# A Minibinder Against Molybdenum Cofactor Biosynthesis Protein B

The binder covered a surface formed by two helices and their adjoining loops on molybdenum cofactor biosynthesis protein B from an Acidobacteriota bacterium. All structures and binding effects described here were computed rather than measured.

Target sequence: MDRGPRVRAAIITVSDSCAAGAKQDLTGPALARLLSENGWEIVATSVIPDEIEAIRSNVKEQVAESVRLIVLTGGTGISPRDVTPEAIRPMLDKEVPGLGELMRLRGLEQTEKAALSRSLAGCIEASLIFCLPGSTSGATQSLAAVLDLLPHAIDLLEGKTGH

Starting binder sequence: SSADFRMLMGMKPGEIVNWFAARIIKLLEEQDLEKIQETIDLLEAVIPEMTEPEMREAAEDLKDYLNFLKWYYGQVKRKKAREAQ

Helix 2 of the 85-residue binder lay along target residues Ala22 to Arg33, while helix 4 reached the stretch from Ser135 to Ala144. Each candidate was compared with the parent sequence, the best design up to that point.

## Helix 4 and the facing edge of helix 2

In the Phe68Asn candidate, the predicted interaction with the target was greatly weakened. The phenylalanine, on helix 4, had rested against target Thr140, Gln141 and Ala144, whereas asparagine only grazed Gln110, Ser137 and Gln141. A small amide probably could not replace the ring's broad nonpolar surface. Binder Gln31 also lost its hydrogen bond to target Glu37.

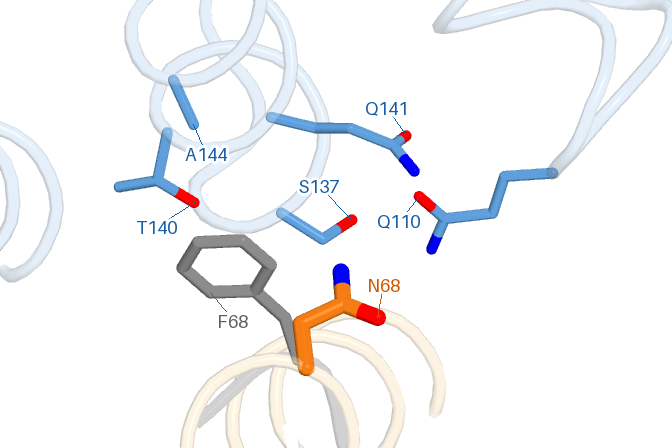
Phe68Asn near target Thr140, Gln141 and Ala144, with the old side chain gray, the new one orange and target residues blue. Only one of the repeated predictions is pictured each time, with dashes for its possible hydrogen bonds; the text counts only contacts that most of the models share.

The Lys70Pro candidate was predicted to bind about as well as the parent sequence. Neither residue at this helix 4 position held a steady target contact. Binder Tyr73 and Lys79 gained contacts with target Glu37 and Asp148, respectively, without evident benefit.

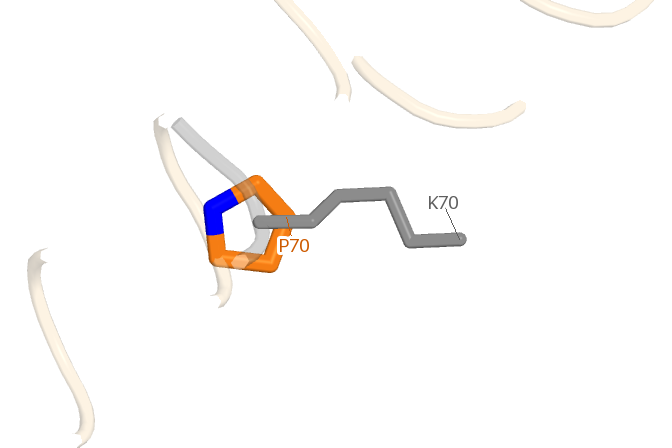
Lys70Pro, with no target residue close enough to draw.

Candidate Ala21Leu behaved in the model as a binder equivalent to its parent. On helix 2, alanine had touched target Gln24, and the longer leucine met Lys23 and Leu26 instead, apparently an even exchange.

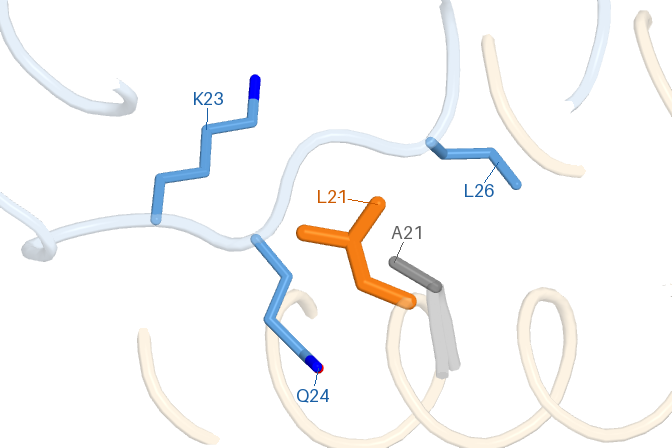
Ala21Leu beside target Lys23, Gln24 and Leu26.

With Asp64Gly, predicted recognition of the target was essentially unchanged. This helix 4 aspartate only brushed target Ser137, and glycine brushed Ser137 and Gln141, so there seemed little to lose in this pose.

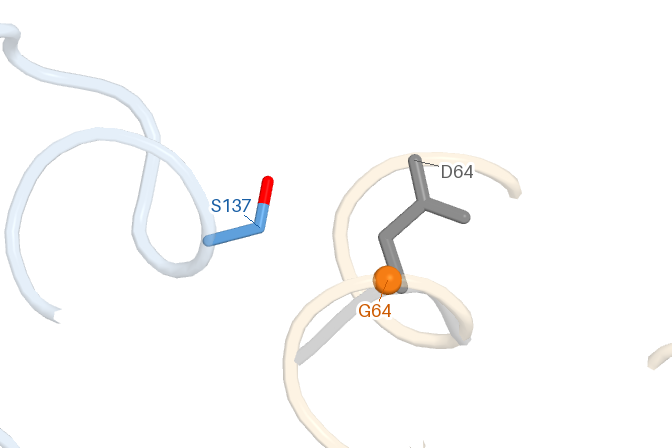
Asp64Gly beside target Ser137.

In the Ala21Glu candidate, the computed interaction was preserved. Glutamate traded alanine's contact with target Gln24 for a salt bridge to Lys23. Exposed charge pairs often yield little, because water already solvates both partners well.

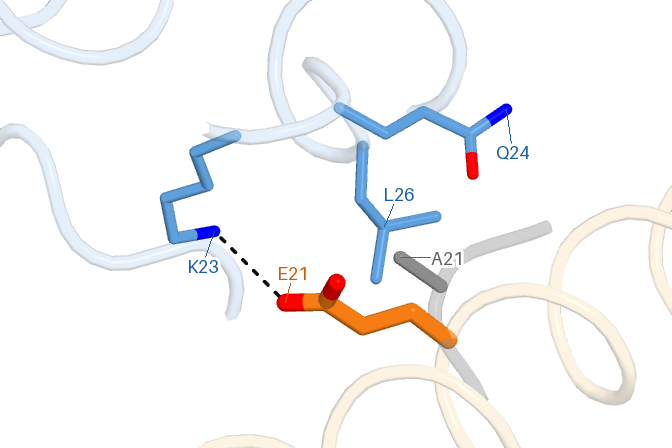
Ala21Glu beside target Lys23, Gln24 and Leu26.

The Gln37Arg candidate was predicted to be neither stronger nor weaker. Binder position 37, on helix 3, had no lasting contact with the target before or after the replacement.

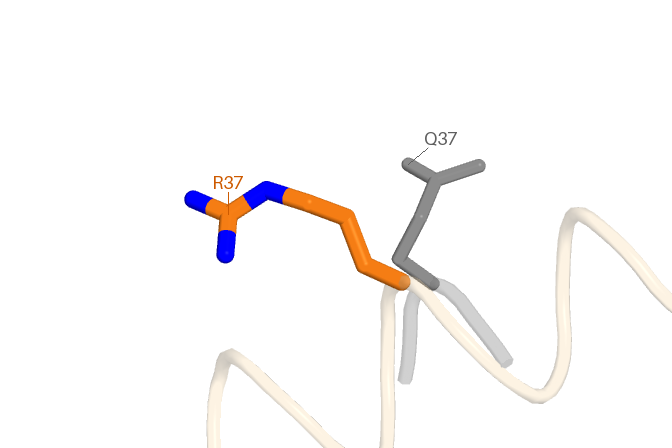
Gln37Arg, with no target residue in drawing range.

Candidate Ala21Val was modelled as an improved binder and became the parent sequence. Valine kept alanine's contact with target Gln24, which leucine and glutamate had both given up. Its compact, branched side chain may have filled that space better, although the contacts alone did not explain the gain. Binder Tyr73 formed a hydrogen bond to target Glu37, but it had also done so in several neutral candidates.

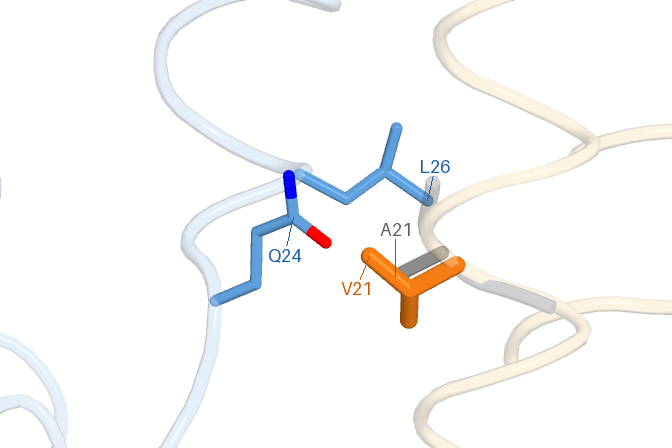
Ala21Val beside target Gln24 and Leu26.

## The rim around target Arg33 and Leu34, and outlying positions

With Gln31Trp, Tyr72Lys and Tyr73Ala together, predicted recognition equalled that of the parent sequence. In a binder loop, tryptophan lay against target Arg33 as glutamine had. On helix 4, Lys72 lost tyrosine's hydrogen bond to target Asn38 and most of its contact with Leu34, and Ala73 no longer reached Glu37. These contacts appeared dispensable, although compensation among the replacements could not be excluded.

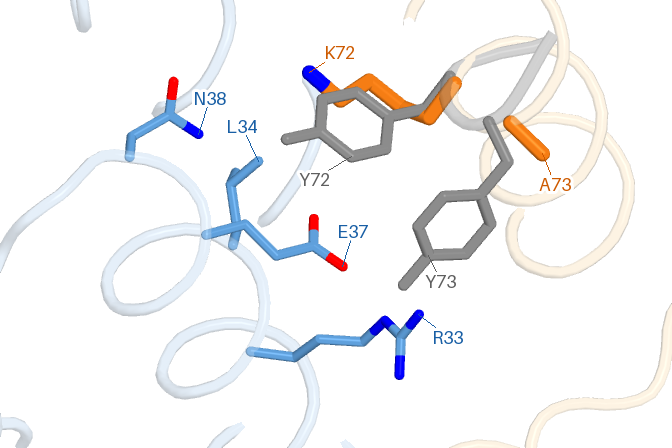
Tyr72Lys and Tyr73Ala near target Arg33, Leu34, Glu37 and Asn38.

In the Asn67Asp candidate, the predicted interaction was maintained. The replacement added a negative charge to helix 4, at a position where neither side chain engaged the target steadily.

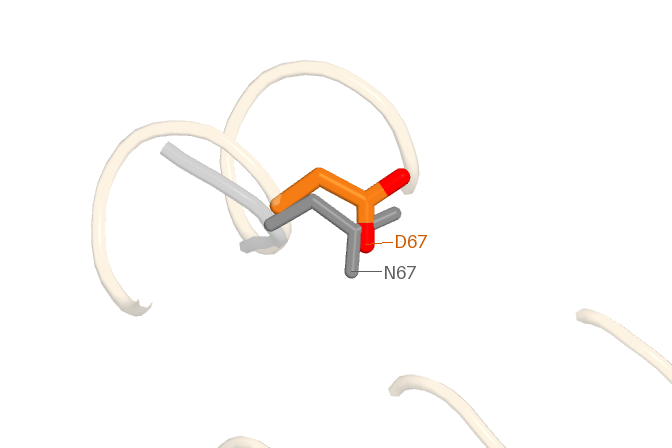
Asn67Asp, with no target residue near enough to show.

The Asp32Ser candidate was expected to bind much as its parent did. This binder loop position stayed clear of the target in both forms. Binder Tyr73 lost its contacts with target Glu37, again suggesting that they mattered little.

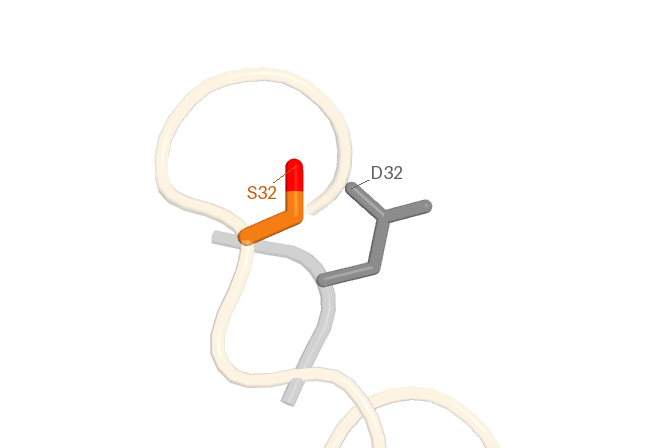
Asp32Ser, with no target residue within drawing distance.

The candidate combining Glu52Gly, Trp71Phe and Gln75Ile behaved as a stronger binder in the prediction and became the parent sequence. Loop position 52 remained away from the target. On helix 4, Trp71 had only skimmed target Arg106, whereas Phe71 settled against Thr140 and Gln141, and Ile75 made a new, light contact with Leu34. The smaller ring may have allowed a closer fit, but no replacement was tested alone.

The whole binder also shifted. Its Val21 gained contact with target Leu26, Ile25 moved from Gln24 to Pro29, and Glu57 lost a salt bridge to Lys113. Binder Asp64 now formed the hydrogen bonds to target Thr136 and Ser137 that Asp61 had supplied in the starting design.

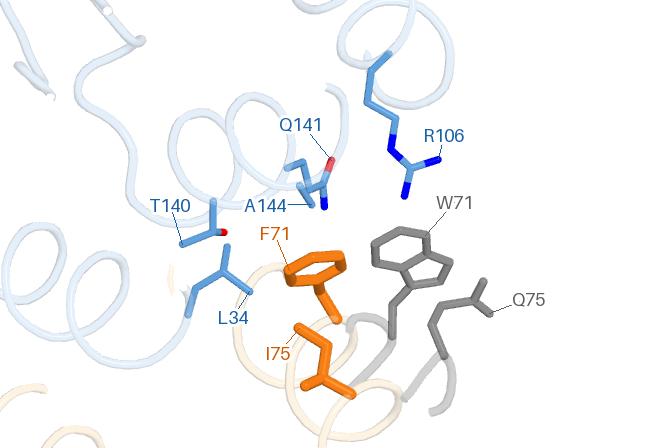
Trp71Phe and Gln75Ile near target Leu34, Arg106, Thr140 and Gln141, with the old binder laid onto the new pose.

## The surfaces around target Leu26, Pro29 and Gln141

With Leu28Tyr, predicted recognition was far poorer than in the parent sequence. Leucine, on helix 2, had fitted against target Pro29 and Ala30, and tyrosine touched Leu26 and Arg33 as well. However, binder Asn18 lost its hydrogen bond to the backbone of target Gln24, and Ile25 lost contact with Pro29. Despite new contacts elsewhere, the bulky ring probably pushed helix 2 out of its seat.

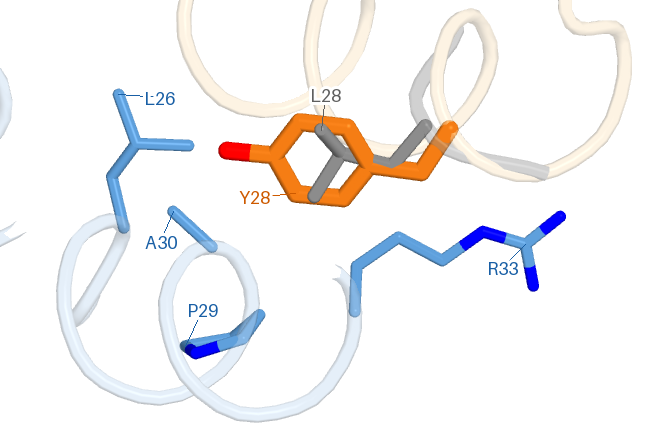
Leu28Tyr beside target Leu26, Pro29, Ala30 and Arg33.

In the Ile24Leu candidate, the modelled interaction was preserved. Both isomers lay against target Leu26, suggesting that this helix 2 position tolerated different branching in a nonpolar side chain.

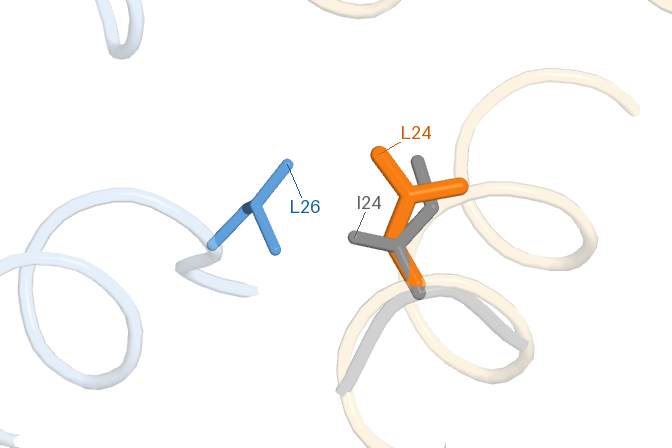
Ile24Leu beside target Leu26.

The Phe71Tyr candidate was predicted to be no stronger or weaker than its parent. Tyrosine kept the contact with target Gln141 but lost that with Thr140, and binder Leu28 slipped away from target Ala30. The added hydroxyl brought no apparent advantage.

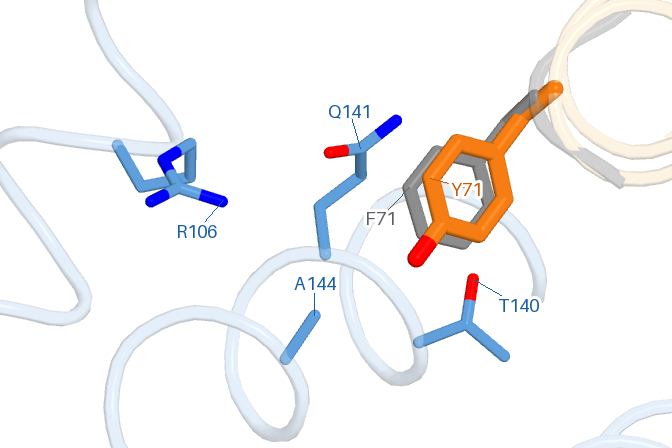
Phe71Tyr near target Arg106, Thr140, Gln141 and Ala144.

The candidate carrying Asn18His, Ile24Phe and Glu29Leu, all on helix 2, was modelled as a compromised binder. Histidine lost asparagine's hydrogen bond to the backbone of target Gln24, while phenylalanine still met Leu26. Leucine gave up glutamate's salt bridge to target Arg33, although it touched that residue and took over the backbone hydrogen bond from binder Leu28. The lost polar contacts or the added bulk could each have contributed.

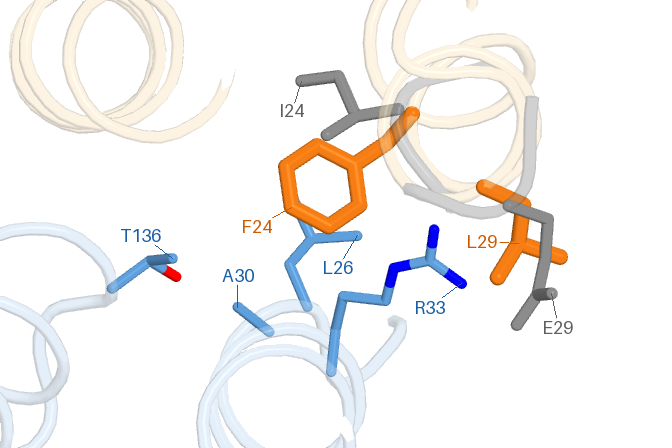
Ile24Phe and Glu29Leu near target Leu26, Ala30, Arg33 and Thr136.

With Ile25Thr, computed recognition matched that of the parent sequence. Isoleucine, on helix 2, had leaned on target Pro29, whereas the smaller threonine only grazed Leu26. A new contact between binder Asn18 and target Gln24 may have offset the loss.

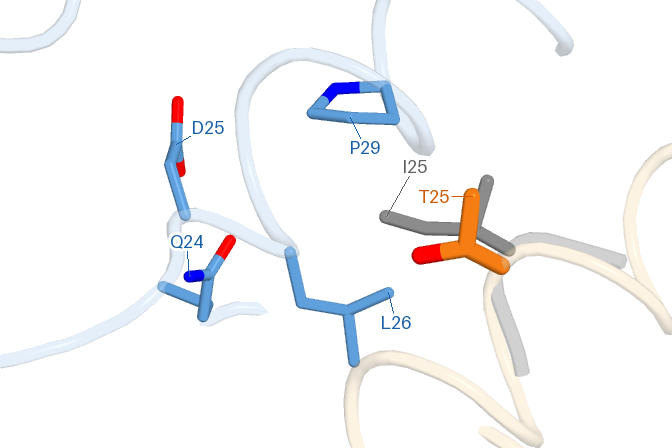
Ile25Thr beside target Gln24, Asp25, Leu26 and Pro29.

## The assembled interface

The best design carried Ala21Val, Glu52Gly, Trp71Phe and Gln75Ile. It was predicted to bind far better than the starting design, and its interface was modelled with confidence.

Final binder sequence: SSADFRMLMGMKPGEIVNWFVARIIKLLEEQDLEKIQETIDLLEAVIPEMTGPEMREAAEDLKDYLNFLKFYYGIVKRKKAREAQ

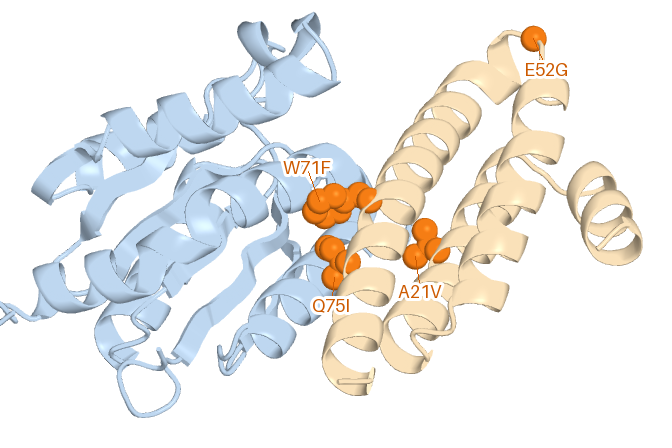
The final complex, with the target pale blue, the binder pale orange and side chains differing from the start as orange spheres.

The predictions favored compact nonpolar side chains on binder helix 2: valine at 21 against target Gln24 and Leu26, isoleucine or leucine at 24 against Leu26, and leucine at 28 against Pro29 and Ala30. On helix 4, they favored phenylalanine at 68, finally covering target Ala30, Thr136, Ser137 and Thr140, and phenylalanine or tyrosine at 71 beside Gln141.

Polar contacts bordered this core. Binder Asn18 bonded to the backbone of target Gln24, and Asp64 to Thr136 and Ser137, while Glu29, Asp61 and Lys79 paired with target Arg33, Lys23 and Glu37, respectively. Their individual contributions in the final pose were not isolated.

The predictions argued most strongly against a small polar residue at binder position 68 or a bulky ring at 28, and also against the combined replacements at 18, 24 and 29. A close fit appeared to matter more than touching additional target residues.